Edits to a nanobody against ADP-ribosylation/crystallin J1

The target is bacterial ADP-ribosylation/crystallin J1.

Target sequence: MSPTEDTLTLWRPVGPKELELIQQSGMRAFPPRLPDQPIFYPVLTEDYAIKIARDWNVPASGAGFVTRFEVKRDFIAKYDVQEAGGRSHLEYWIPAEDLDAFNAAIAGPIEVVRRFP

Starting nanobody, numbered sequentially along the chain: QVQLQESGGGLVQPGGSLRLSCAASGFTFYDNLMSWVRQAPGEGREWVSYIIRHSGKAYYARSVKGRFTIARDNVKNTLYLLMDSLKSDDTAVYYCARIQPGLHDFPEGYHWGQGTQVTVSS

All structures here are predicted, and every binding outcome is computed from them rather than measured.

1. H104I, in the binder's CDR3, leaves predicted affinity about level. Histidine lies against target I39 and Y41; isoleucine keeps both and also reaches target W93, while binder D105 settles against Y41. The added packing brings no clear benefit, and the starting design remains the running best.

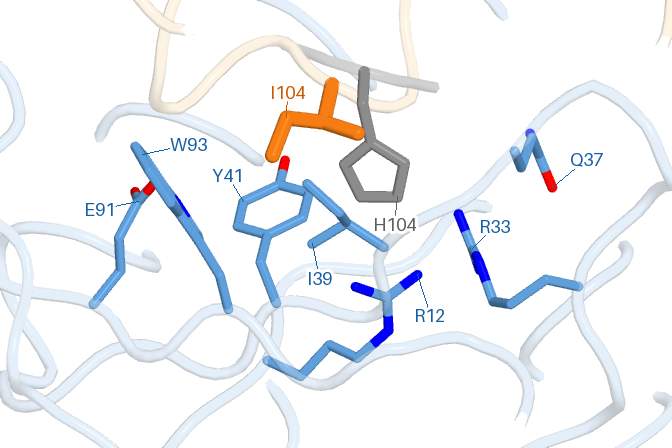
H104I, with the old side chain in gray, the new one in orange, and target residues including I39, Y41 and W93 in blue. These views use one predicted model apiece and draw its polar contacts as dashes; the text follows the consensus of the predictions, so the two can differ.

2. With Y110E, also in CDR3, predicted affinity falls. The tyrosine only grazes target D36, Q37 and P38, yet the variant cannot be placed reliably on the target. A negative charge near D36 may be unfavorable, or the ring may help hold the loop in shape.

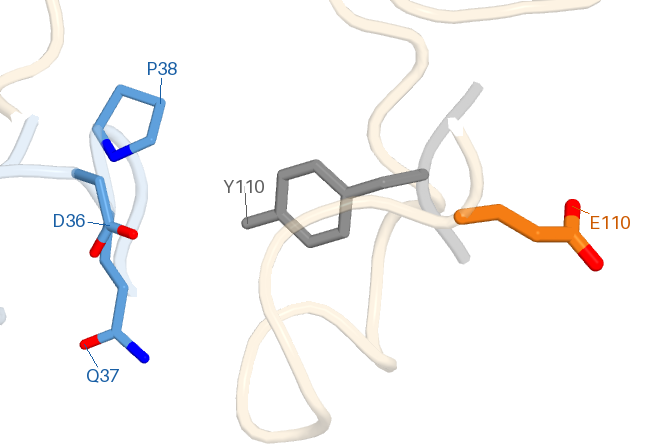
Y110E beside target D36, Q37 and P38.

3. I52R+R53N+P101D+Y110M lowers predicted affinity and leaves the binding mode uncertain. In the running best, binder I52 (CDR2) and P101 (CDR3) both rest on target W93, and binder R53 hydrogen-bonds to the backbone of target E83. Putting charges in place of that nonpolar packing is plausibly costly, although no single edit can be blamed.

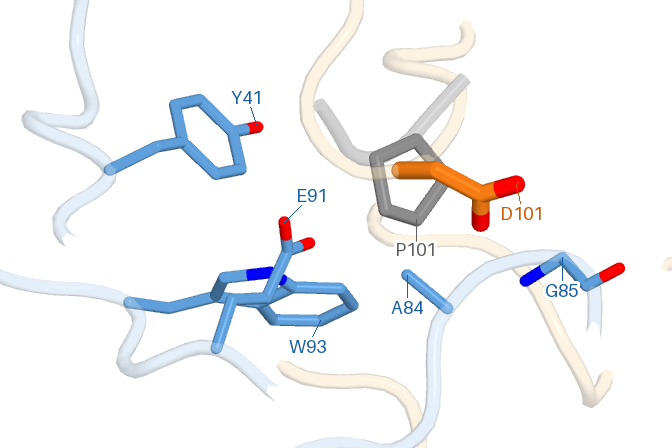
P101D with target Y41, A84, E91 and W93.

4. Predicted affinity falls with L33D, in CDR1. The leucine sits against target I39 and W93, and the aspartate variant has no dependable docking. The likely cause is the cost of stripping water from a carboxylate beside hydrophobic side chains.

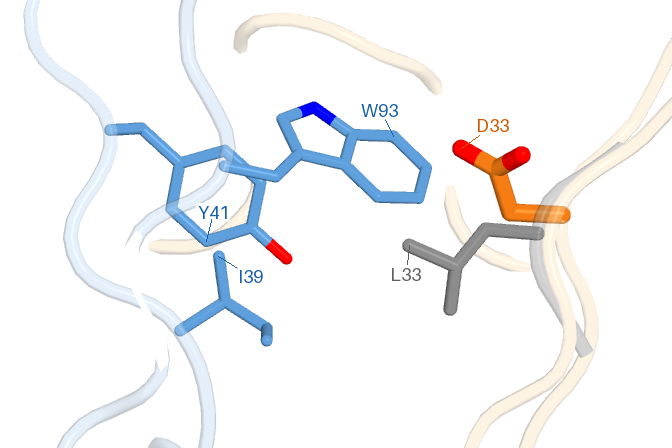
L33D with target I39, Y41 and W93.

5. For I52L+I99G+Q100L+P101G, predicted affinity falls sharply, and no trustworthy complex emerges. The edits alter binder I52 and P101, which contact target W93, along with CDR3 residues that have little direct contact. The new glycines may make the loop too flexible, but their effect is not isolated.

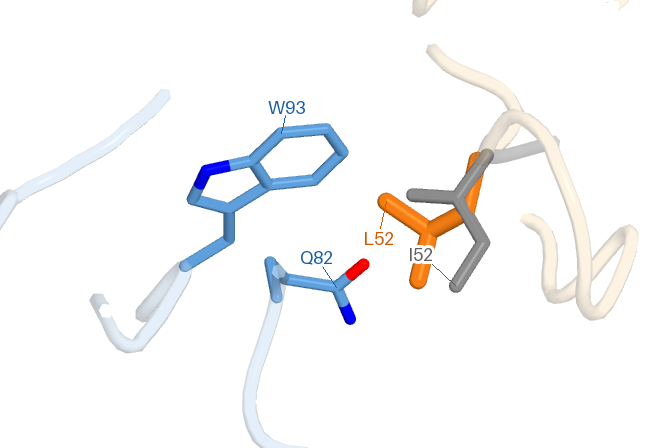
I52L near target Q82 and W93, with the variant laid onto the earlier design's pose.

6. Y50V, in CDR2, raises predicted affinity. Valine meets target P38 and I39 as tyrosine does, while binder R53 gains packing on target W93 and binder Y59 on target E97. The smaller side chain may let its neighbors seat more closely. This variant becomes the running best.

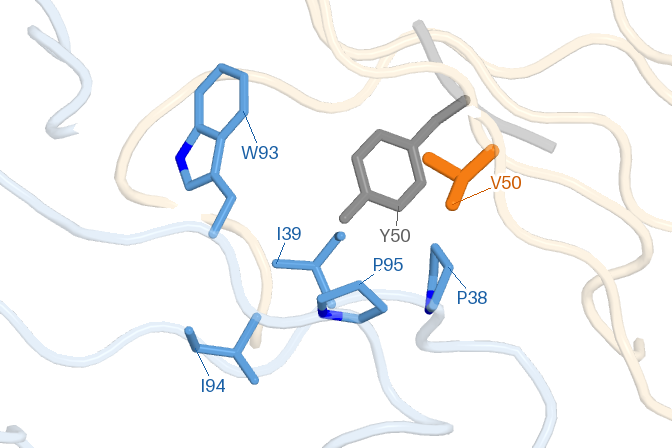
Y50V with target P38, I39, W93 and P95.

7. D31L, in CDR1, makes little difference to predicted affinity. Neither side chain holds a steady contact with the target, which probably explains why exchanging a charge for a hydrocarbon matters so little. Binder Y59 loses touch with target E97 at no evident cost, and the edit is not kept.

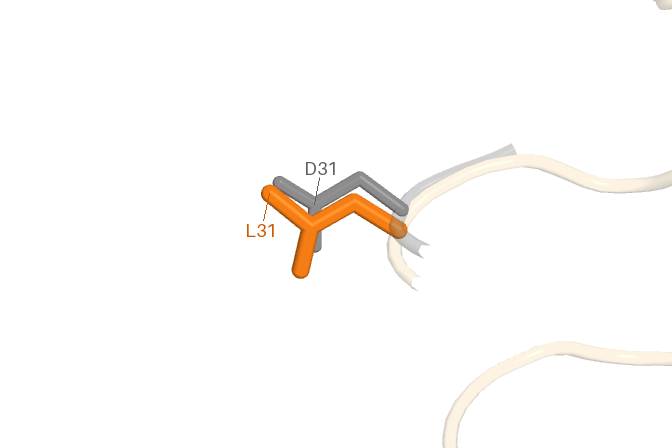
D31L, with no target residue close enough to be drawn.

8. Predicted affinity falls with F106Y, in CDR3. Both rings lie against target I52, W56, N57 and A60, and tyrosine even adds a hydrogen bond to N57. However, the packing that binder R53 and Y59 gain with Y50V disappears. The hydroxyl may shift the fit, or its bond may not repay the loss of surrounding water.

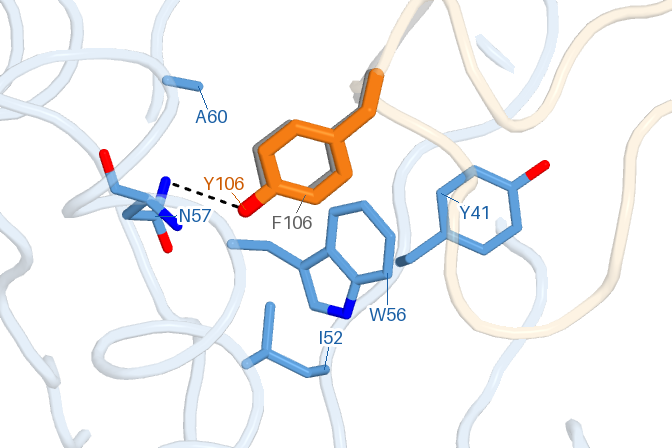
F106Y with target I52, W56, N57 and A60.

9. D105N, in CDR3, lowers predicted affinity. Aspartate forms salt bridges with target R12 and R33 and leans on target Y41, whereas asparagine merely brushes target P13. Binder E108 also parts from target W56. Attraction to the arginines appears to outweigh any repulsion from nearby target E18.

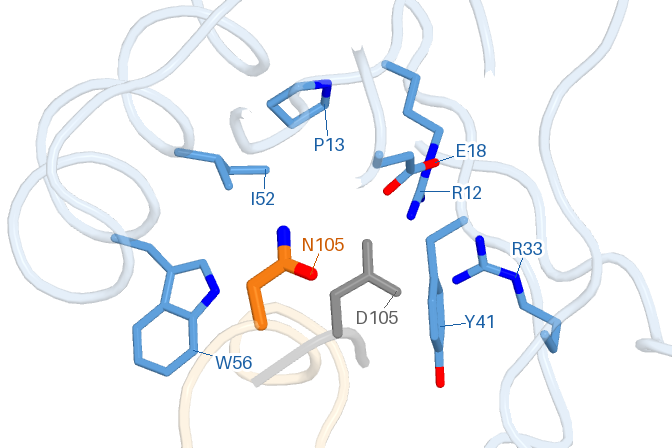
D105N with target R12, P13, E18, R33 and Y41.

10. L33Y+I52N+G102P+F106Y brings a large fall in predicted affinity, with no reliable placement. In the running best, the backbone of binder G102 hydrogen-bonds to target Y41 and E91. Proline lacks an amide hydrogen and restricts the backbone, so it could disrupt that arrangement. Still, F106Y is unfavorable alone, and the other edits change residues touching target W93.

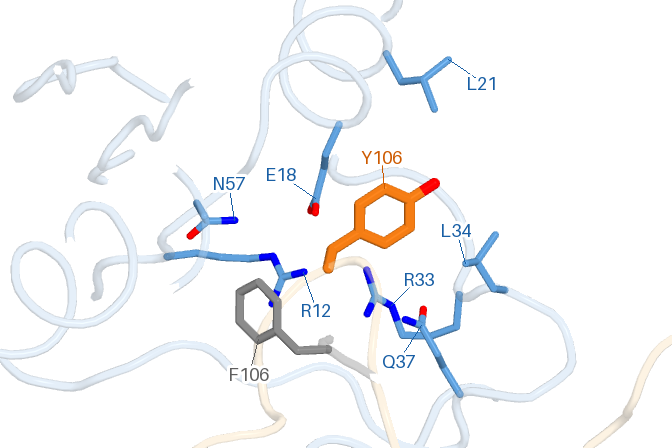
F106Y with target R12, E18, R33 and N57, the variant being laid onto the earlier design's pose.

11. With I52M, in the binder's CDR2, predicted affinity holds steady. Methionine takes over isoleucine's contact with target W93, suggesting some freedom in the shape of a nonpolar side chain here. The running best keeps isoleucine.

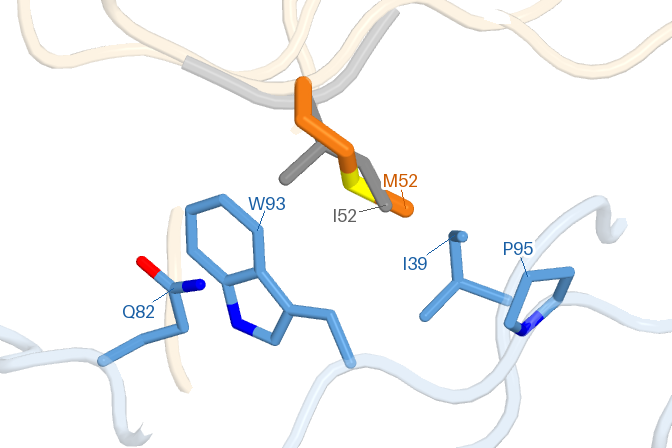
I52M with target I39, Q82, W93 and P95.

12. H104I, now made alongside Y50V, raises predicted affinity. Here histidine contacts target I39, Y41 and W93 and hydrogen-bonds to W93; isoleucine keeps the packing without the bond. An aliphatic side chain may suit this hydrophobic patch, but the neutral result of variant 1 indicates that the benefit depends on Y50V, in a way the contacts do not explain. The edit joins the running best.

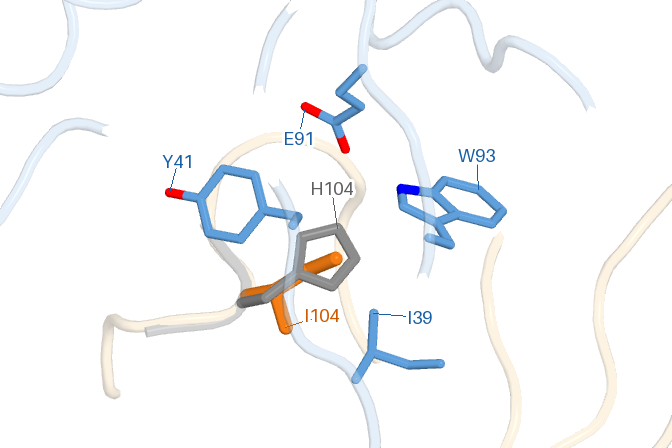
H104I with target I39, Y41, E91 and W93.

13. Predicted affinity falls steeply with P101S+I104F+P107G+E108Q, all in CDR3. Binder S101 loses proline's contact with target W93 and only skims target A84. Binder F104 lies on target P38 and Y41, away from I39 and W93, while Q108 stays on target W56 and position 107 has no steady contact either way. Weaker packing around W93 is a plausible cause, though the edits cannot be separated.

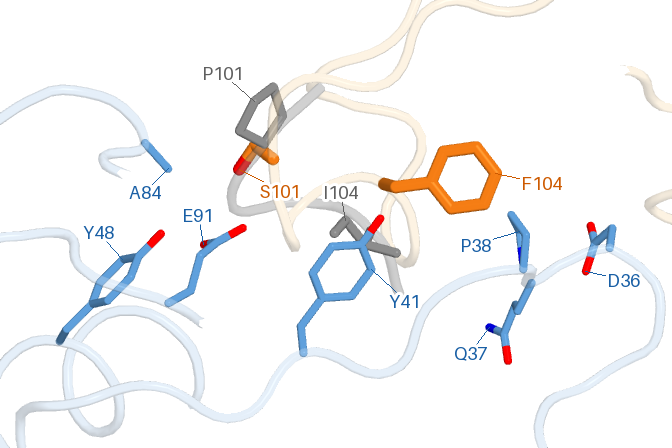
I104F and P101S with target P38, Y41, Y48, A84 and E91.

14. L33N+S35T+Y59N+I99F lowers predicted affinity greatly, and the complex becomes uncertain. Asparagines replace binder L33 and Y59, which rest on target W93 and P95 respectively, and bulkier residues arrive at positions facing target P38. Lost nonpolar contact and crowding could both contribute.

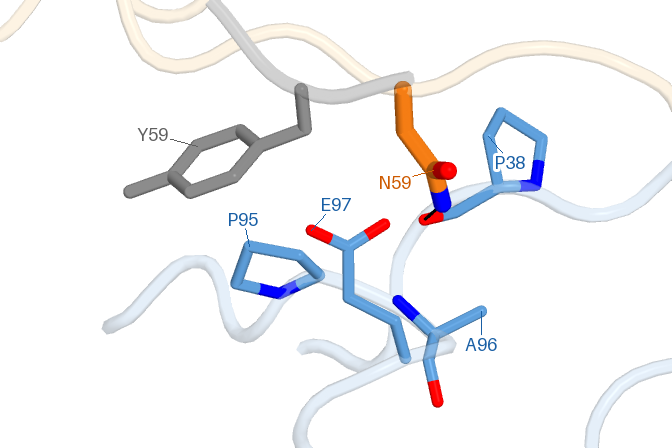
Y59N with target P38, P95, A96 and E97.

15. With F29L+G56D+I99L+E108Q, predicted affinity rises sharply. Binder positions 29 (CDR1) and 56 (CDR2) have no steady target contact before or after. L99 touches target P38 more lightly than isoleucine does, and Q108 stays on target W56 without glutamate's charge. Binder D105 gains a backbone hydrogen bond to target Y41, while binder F106 loses target I52. CDR3 may be seated differently, but these shifts neither explain so large a gain nor single out an edit. All four pass into the running best.

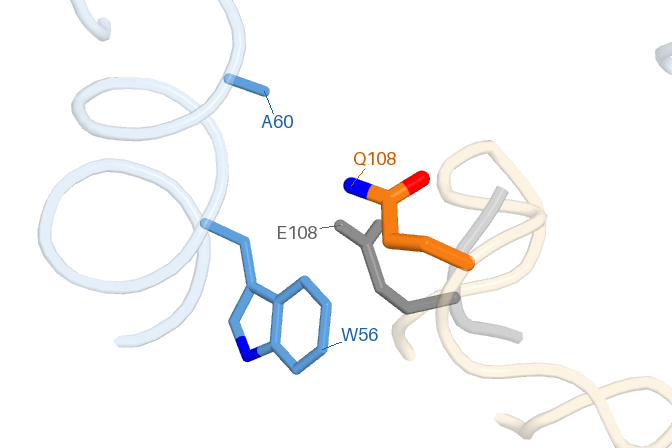
E108Q with target W56 and A60.

16. Y59W, in CDR2, leaves predicted affinity essentially unchanged. Tryptophan extends tyrosine's contact with target P95 to I39 and W93, and binder L33 regains I39, but framework W47 loses target Q37. The wider contact yields no net advantage, and the edit is not carried forward.

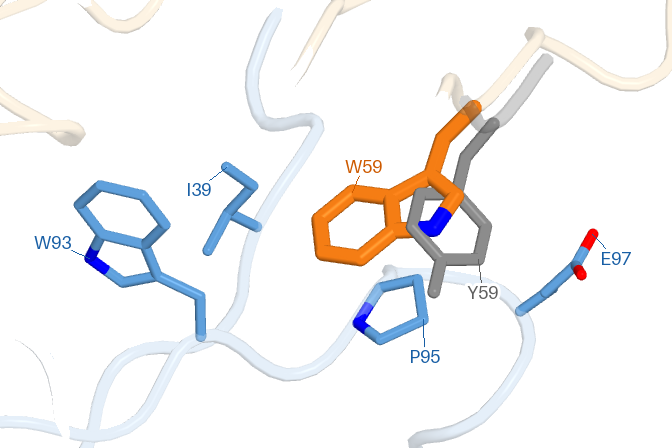
Y59W with target I39, W93, P95 and E97.

17. Predicted affinity falls with I104F alone. Phenylalanine meets the same target I39, Y41 and W93 as isoleucine. Binder G102 gains a backbone hydrogen bond to Y41 as binder D105 loses its own, and binder W47 leaves target Q37. The larger ring may displace the loop, and the running best stands.

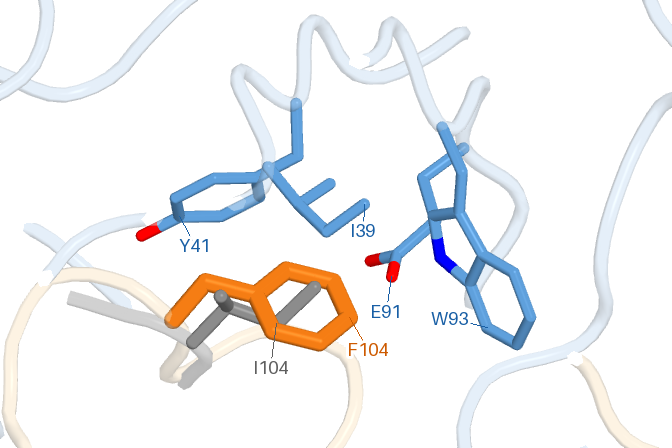
I104F with target I39, Y41, E91 and W93.

The best design overall is variant 15, which carries F29L+Y50V+G56D+I99L+H104I+E108Q. Its modelled interface is confident, and its predicted affinity is far above that of the start.

Final sequence: QVQLQESGGGLVQPGGSLRLSCAASGFTLYDNLMSWVRQAPGEGREWVSVIIRHSDKAYYARSVKGRFTIARDNVKNTLYLLMDSLKSDDTAVYYCARLQPGLIDFPQGYHWGQGTQVTVSS

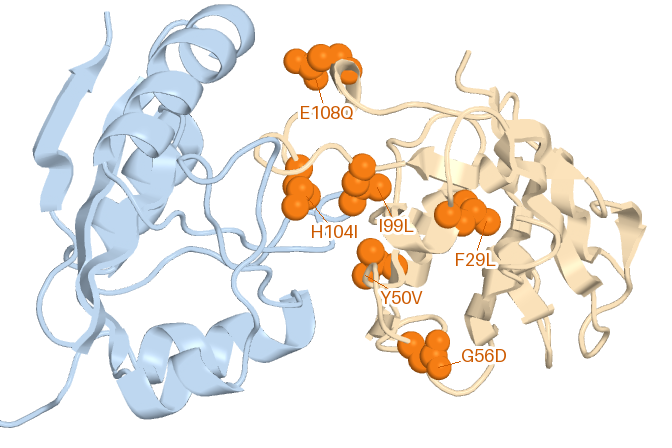
The final complex, with the target pale blue, the binder pale orange, and side chains that differ from the start as orange spheres.

The predictions favor a binder that covers target P38, I39, Y41 and W93 with nonpolar side chains of modest size: L33, V50, isoleucine or methionine at 52, P101 and, in combination with V50, I104. They also favor a negative charge at binder 105, facing target R12 and R33, and phenylalanine over tyrosine at 106, against target W56, N57 and A60. Binder L29, D56, L99 and Q108 are favored as a group.

Around this core, the final model has hydrogen bonds from binder W47 to target P35, binder R53 to target Q82 and E83, and binder G102 to target E91, plus a salt bridge from binder K65 to target E97. None of these is tested on its own.

The predictions argue against aspartate at binder 33, glutamate at 110, phenylalanine at 104 and loss of the charge at 105. Replacing binder P101 or G102 also looks risky, although that evidence comes only from combined edits. An extra hydrogen bond or a larger ring is not enough in itself to raise predicted affinity.